# Changing a minibinder against a bacterial BolA family transcriptional regulator

Target sequence: MAMQAQEIEDLIRAEFPNAKITITDLAGDGNHYAAEVIDESFKGKNRVQQQRAVYAALKGKMDGSNGELHALALTTKAPD

Starting binder sequence: QQQDDGDDDDSANARIIRILRAFKRFFRYQQRVFRREADADDDDDGDAARELLQRLNNNIKSLEDLEKKLQ

Backbone model:
């Protein structure tokens, strides 16, 4: 089953309560999402560290046999 | 002159295809960044970088599949 955009946002916000989170359904089909996560804690971290933290917040929903969130276009940034 | 029944579909598809192509360009740039940053971090971050690069490649493939469906 495809993950709803709200579930993606909720999982990320639970780990990054002050983040600016933007979830876009790229085709309106509930299967292809873009997520942008901007958080102050990303300052001083390289992009591997930032993305690893966000994927950890998704609790393995990208990897498992039920990993229906394989089409997440994730961007991470520190704020200006 | 010519009227297409899919004017709304063509306009929406064209917009989505432009967005997908911009994301693919950005993701290819991110792959270069992730490789460089993985080399700067030793230990476990190197393995995490390879996993993230694989996820990014899978995301690019999914966007290519979607782009083909919209053409």
């Amino acid at each position: 089953m495809a993950m709803q955009a709200q579930e993606i946002e909720d999982l990320i916000r639970a780990e990054f309560p002050n983040a600016k989170i933007t979830i876009t359904d790229l085709a309106g089909d509930g299967n292809h999402y873009a997520a942008e996560v901007i958080d102050e804690s990303f300052k001083g971290k390289n992009r591997v560290q930032q993305q690893r933290a966000v994927y950890a917040a998704l609790k393995g929903k990208m990897d498992g046999s039920n990993g229906e969130l394989h089409a997440l276009a994730l961007t991470t940034k520190a704020p200006d | 002159q010519q009227q297409d029944d899919g004017d709304d579909d063509d306009s929406a598809n064209a917009r989505i295809i432009r967005i997908l192509r911009a994301f693919k360009r950005f993701f290819r740039y991110q792959q270069r960044v992730f490789r460089r940053e993985a080399d700067a971090d030793d230990d476990d971050d190197g393995d995490a970088a390879r996993e993230l690069l694989q996820r990014l490649n899978n995301n690019i493939k999914s966007l290519e599949d979607l782009e083909k469906k919209l053409q």

The 71-residue binder lays two helices across the target. At one end of the site, a helical stretch of the target presents R47, V48, Q51, R52 and Y55, with loop residues N46 and D63 nearby. At the other, target strands contribute H32, A34, L72, A73 and T75, beside a loop carrying L26 and A27.

All structures and outcomes here are predictions, with no binding measurements behind them. Each candidate is made from and compared with the current lead, initially the starting design. Residues belong to the binder unless marked as the target's.

## E37Q + L52I

In helix 1, E37 touches target N46 and hydrogen-bonds to the backbone of target R47. In helix 2, L52 rests against target V48, Q51 and Y55. Replacing both leaves predicted affinity about level, so the lead stays. Q37 touches target N46 and V48 without the backbone bond, and I52 loses target Y55. A new bond from Q30 to the backbone of target L74 may offset these losses.

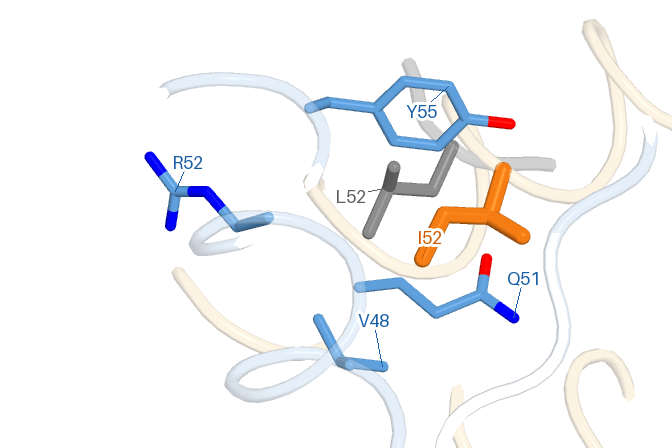
L52I beside target V48, Q51, R52 and Y55, with the old side chain gray, the new one orange and target residues blue. Here and below, any dashes link polar atoms that lie close in one sampled model; the text follows the consensus of the predictions, so the two can differ.

## F23D + R55K

F23 in helix 1 lies against target L26 and A34, while R55 in helix 2 touches target Y55 and forms a salt bridge with target D63. The candidate ranks worse and cannot be placed reliably on the target. Putting a charged aspartate against a nonpolar patch is a plausible cause, though the lysine may contribute.

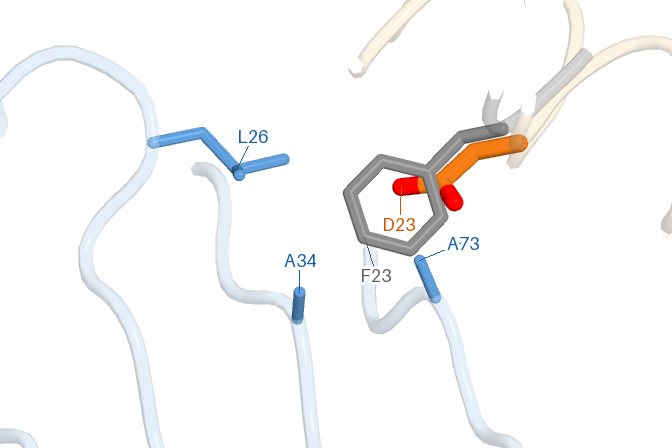
F23D with target L26, A34 and A73.

## N59F

N59, in helix 2, hydrogen-bonds to the backbone of target L72. With phenylalanine here, predicted affinity is higher, and this becomes the current lead. The ring reaches target L26, H32, A71, L72 and A73, suggesting that burying this surface is worth more than the lost hydrogen bond.

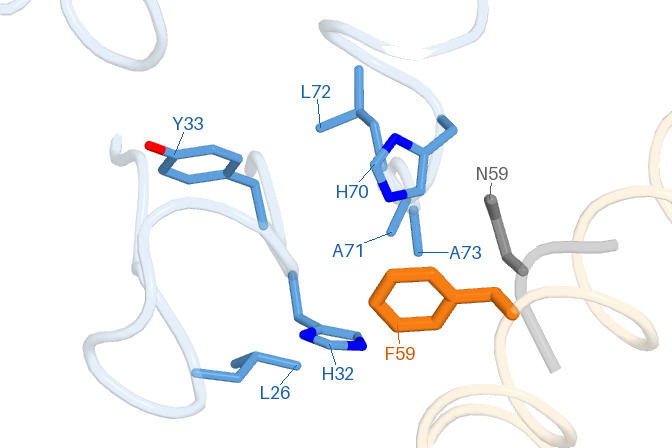
N59F among target L26, H32, Y33, H70, A71, L72 and A73.

## V33E + D45L

V33 in helix 1 touches target R47. D45 in helix 2 hydrogen-bonds to target Q49 and pairs with the charge of target R52. Together the changes are computed to be favorable, and both carry forward. E33 still touches target R47, while L45 trades polar bonds for packing against target V48 and Q49. That packing may help, but this candidate cannot separate the two changes.

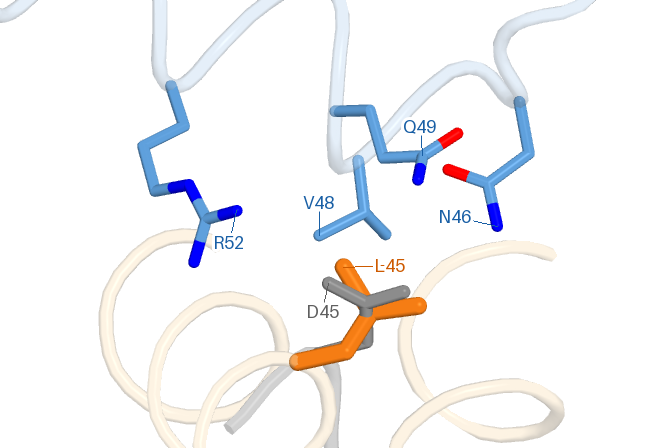
D45L near target N46, V48, Q49 and R52.

## E51R + F59H

E51 in helix 2 has no lasting target contact, whereas F59 now touches target L26, Y33, A71, L72 and A73. The modelled interaction gets weaker. R51 also lacks a partner. H59 hydrogen-bonds to target Y55 and the target L72 backbone but packs only against target A71 and L72, so the polar bonds probably fail to repay the lost burial.

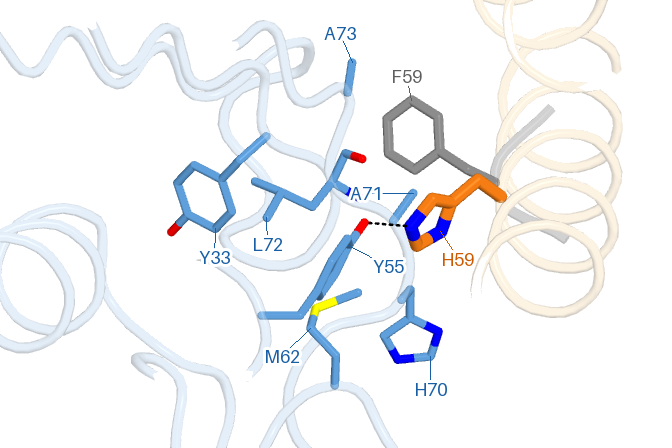
F59H with target Y33, Y55, M62, H70, A71, L72 and A73.

## F59I

Isoleucine replaces the same ring, which spans the target's strands and L26. This candidate ranks worse. I59 reaches only target L72 and A73, and although S62 gains a hydrogen bond to target H32, a branched nonpolar side chain seems a poor substitute for a broad ring.

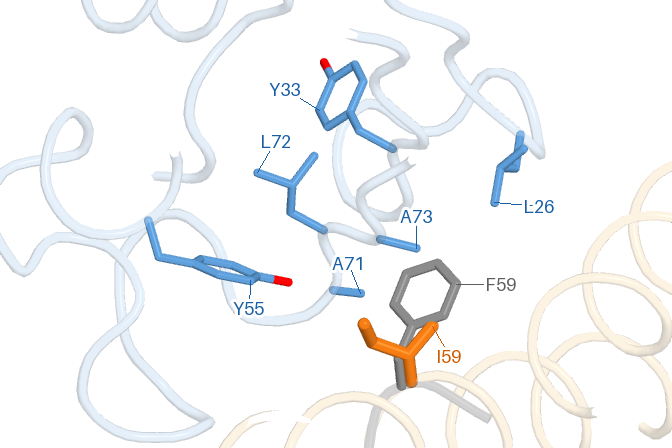
F59I with target L26, Y33, Y55, A71, L72 and A73.

## A38G + N58R

Neither A38 in helix 1 nor N58 in helix 2 steadily touches the target. Predicted affinity rises, and both changes join the lead. The new residues make no steady contact either, but E37 gains packing, a backbone hydrogen bond and a salt bridge with target R47. Glycine may let the helix end adjust, though neither change is tested alone.

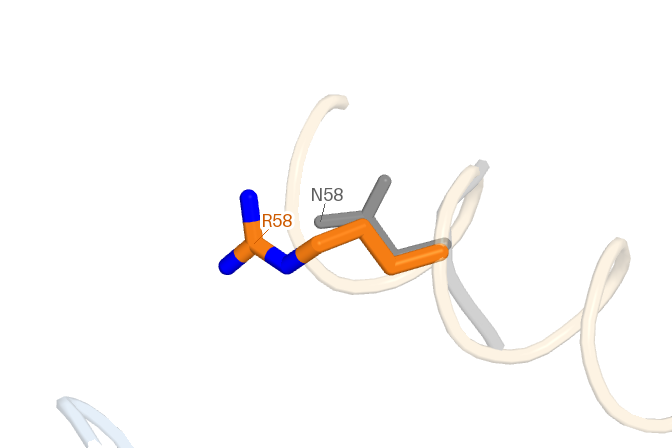
N58R, with no target residue close enough to draw.

## L53I + Q54R

L53 and Q54 sit in helix 2 without engaging the target. The ranking is essentially unchanged, and neither change is kept. Their replacements also stay clear of the interface, which likely explains the indifference.

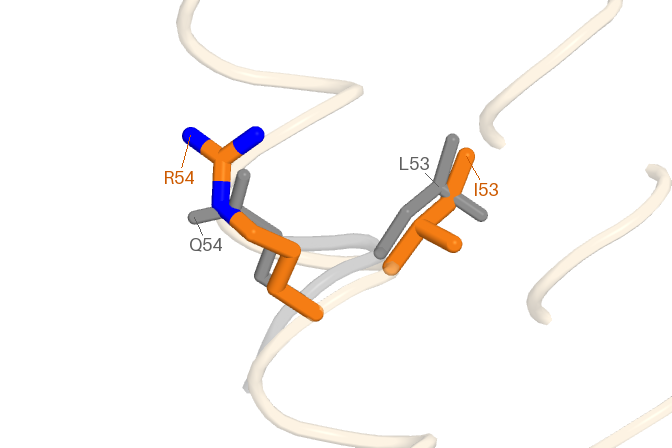
L53I + Q54R, with no target residue within drawing range.

## R55Y

R55 lies against target Y55 and forms a salt bridge with target D63. Tyrosine here is computed to be unfavorable. It touches target Y55 and M62 but cannot supply the charge pair, the likeliest cost. Elsewhere, F26 loses target T75, while F27 and R58 gain contacts.

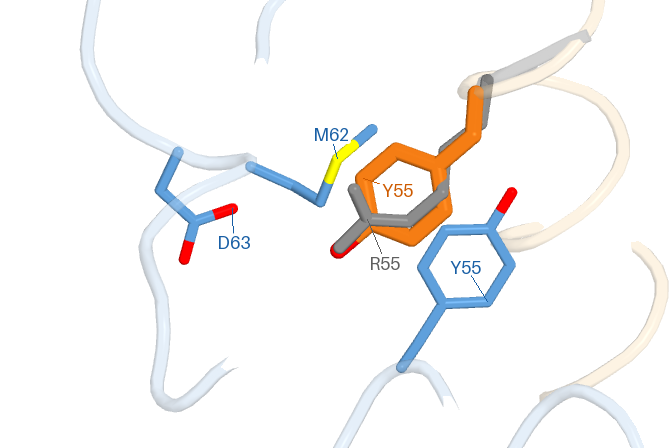
R55Y facing target Y55, M62 and D63.

## R55Y + L63A

This candidate again replaces the salt-bridging R55 and also shortens L63, which touches target L26 and H32 from helix 2. Predicted affinity is far lower. The tyrosine again meets target Y55 and M62, A63 only grazes target H32, and Q30 loses its bond to the target L74 backbone. Since R55Y alone costs less, the leucine's packing appears to matter.

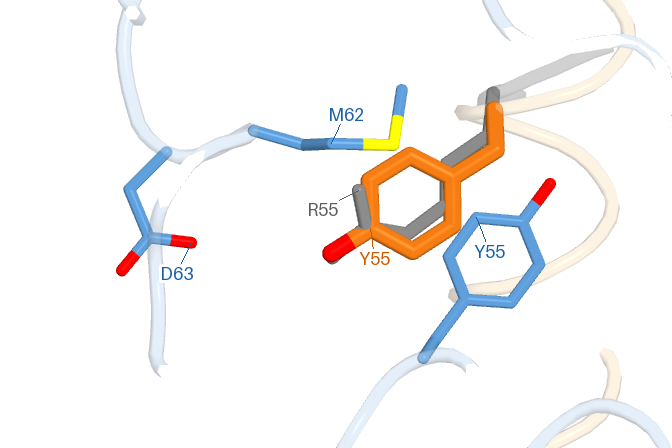
R55Y in the paired change, with target Y55, M62 and D63.

## F27K + F59Y

F27 in helix 1 rests on target A73, and F59 covers target L26, A71, L72 and A73. Changing both weakens the modelled interaction. K27 hydrogen-bonds to target T75 and the target L74 backbone, which Q30 releases. Y59 bonds to the target Y33 backbone but loses target L26. Polar groups must shed water to bind, and these bonds may not cover that cost; either change could be responsible.

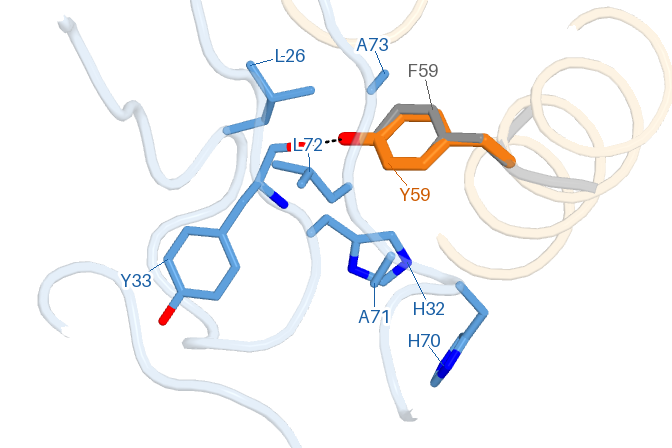
F59Y among target L26, H32, Y33, H70, A71, L72 and A73.

## D39E

D39, in the loop between the helices, has no steady partner on the target. Predicted affinity holds about level, and the lead stays. Glutamate keeps the charge and likewise finds no partner.

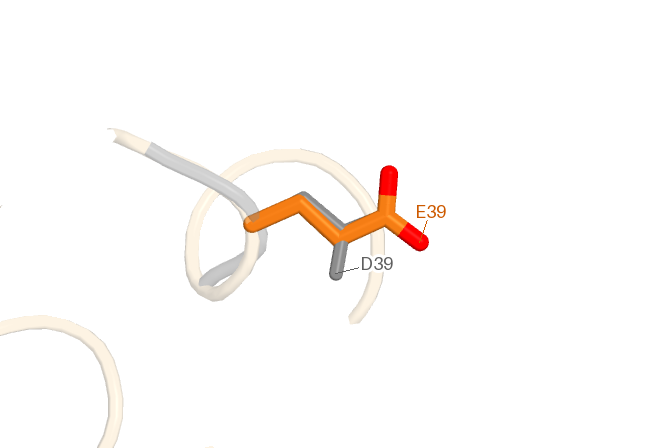
D39E, with no target residue near enough to show.

## A48S + L63M

In helix 2, A48 touches target R52, and L63 touches target L26 and H32. The candidate ranks far worse. S48 hydrogen-bonds to target R52, M63 moves to target A71, and F59 loses target L26 and A73. Disturbed packing around F59 is a possible cause, though the serine cannot be cleared.

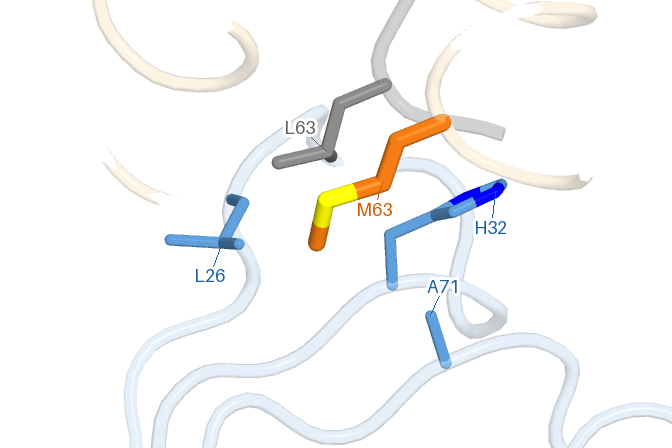
L63M beside target L26, H32 and A71.

## Q1S + F23M

Q1, at the chain's start, makes no lasting target contact, while F23 lies against target L26 and A34. The modelled interaction gets stronger, and both changes are kept. The binder shifts: M23 meets target L26, H32 and A71, I19 gains target L26 and A27, and L20 gains target H32, while I16, F26 and F59 give up some packing. S1 remains unengaged, so flexible methionine is the likelier, though unproven, contributor.

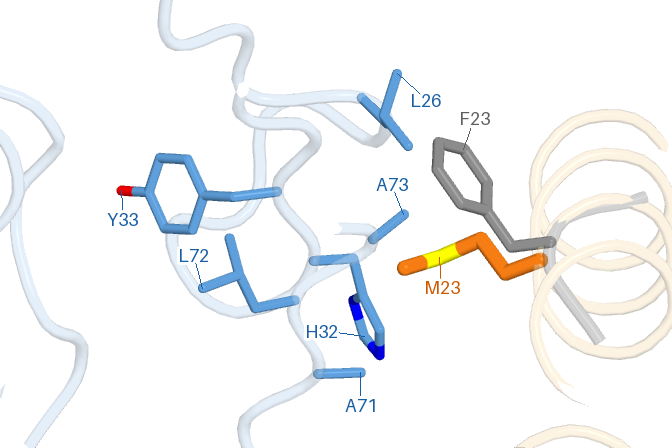
F23M with target L26, H32, Y33, A71, L72 and A73, the old binder laid onto the new pose.

## E33V

E33 now touches target R47 and forms a salt bridge with it. Restoring the original valine is computed to be favorable and gives a new lead. V33 keeps the packing without the salt bridge, so contacts alone do not explain the gain. Perhaps E37 already satisfies that arginine. The result also hints that D45L drove the earlier paired gain.

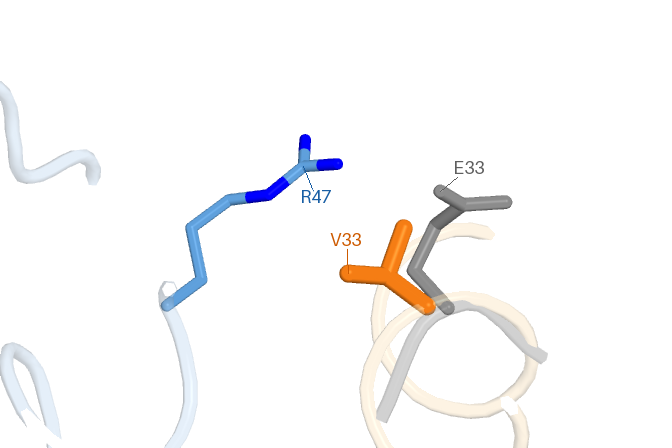
E33V next to target R47.

## L20F

L20 in helix 1 leans on target H32. With phenylalanine, the candidate ranks about equally, and leucine stays. The ring touches the same histidine, so its extra size apparently adds little.

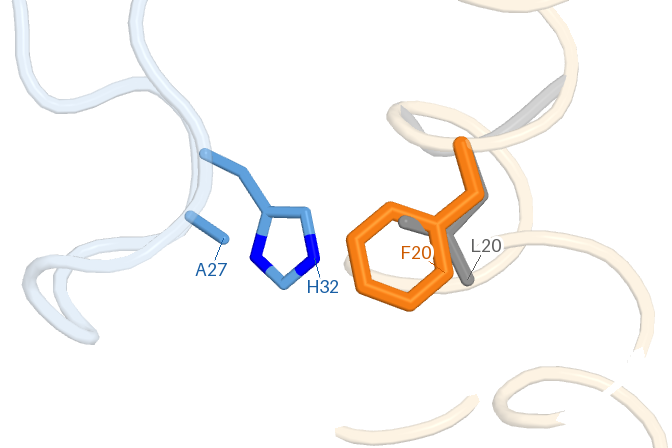
L20F near target A27 and H32.

## A49F

A49 in helix 2 sits against target V48. Predicted affinity drops sharply with phenylalanine, and no dependable binding arrangement emerges. A space suited to a methyl group probably cannot hold a ring.

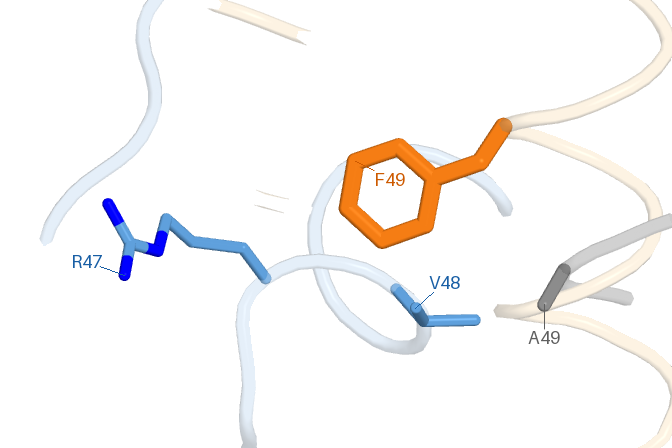
A49F with target R47 and V48, the variant laid onto the earlier design's pose.

## R58Q

R58 has by now formed a salt bridge with target D63. Glutamine makes no clear difference to the ranking, so arginine remains. Q58 only brushes target D63 and L69, suggesting that this bridge is dispensable, perhaps because R55 pairs with the same aspartate.

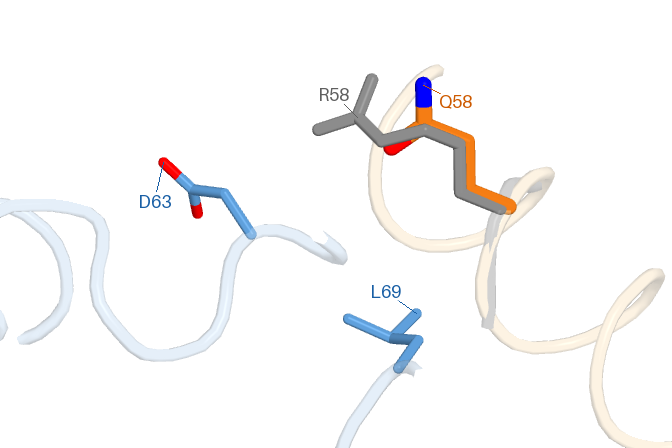
R58Q near target D63 and L69.

## L63H

In the current lead, L63 makes only glancing contact with target H32 and A71. Histidine is computed to be strongly unfavorable, leaving the binder's placement uncertain. Such light contacts do not explain so large a loss; leucine may support neighboring side chains or the pairing of the helices.

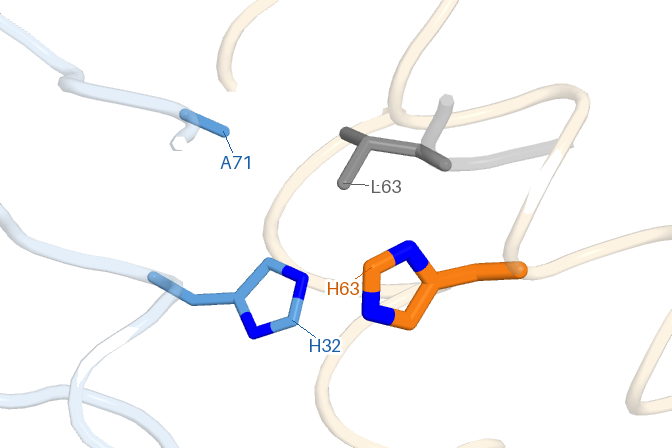
L63H with target H32 and A71, the variant laid onto the earlier design's pose.

## The final lead: Q1S + F23M + A38G + D45L + N58R + F59 from N59F

The best design is the lead obtained with E33V, and it ranks far better than the start, with a confidently predicted interface.

Final sequence: SQQDDGDDDDSANARIIRILRAMKRFFRYQQRVFRREGDADDDDLGDAARELLQRLNRFIKSLEDLEKKLQ

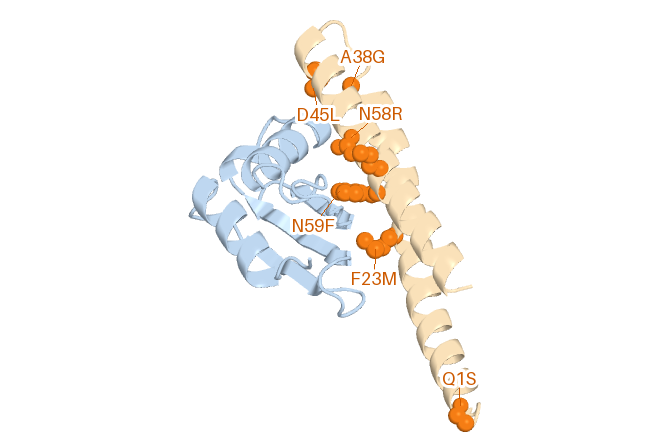
The final complex, with the target pale blue, the binder pale orange and side chains that differ from the start as orange spheres.

## What this target wants from a binder

Over the target's strands and adjoining loops, the predictions favor nonpolar side chains of particular shapes. Phenylalanine is preferred at 59, where it finally touches target Y55 and L69 through L72. M23, F26 and F27 extend this surface, and Q30 bonds to the target L74 backbone. Position 63 favors leucine, as every candidate replacing it ranks far worse.

Around target V48, the favored arrangement is nonpolar F34, L45 and L52 with a small alanine at 49. Complementary charges flank this packing: E37 with target R47, D44 with target R52, and R55 with target D63.

The predictions argue against bulk at 49, tyrosine at 55 and, less certainly because the changes came in pairs, charge at 23 or 27 and polar rings at 59. An added hydrogen bond or salt bridge does not by itself promise higher predicted affinity.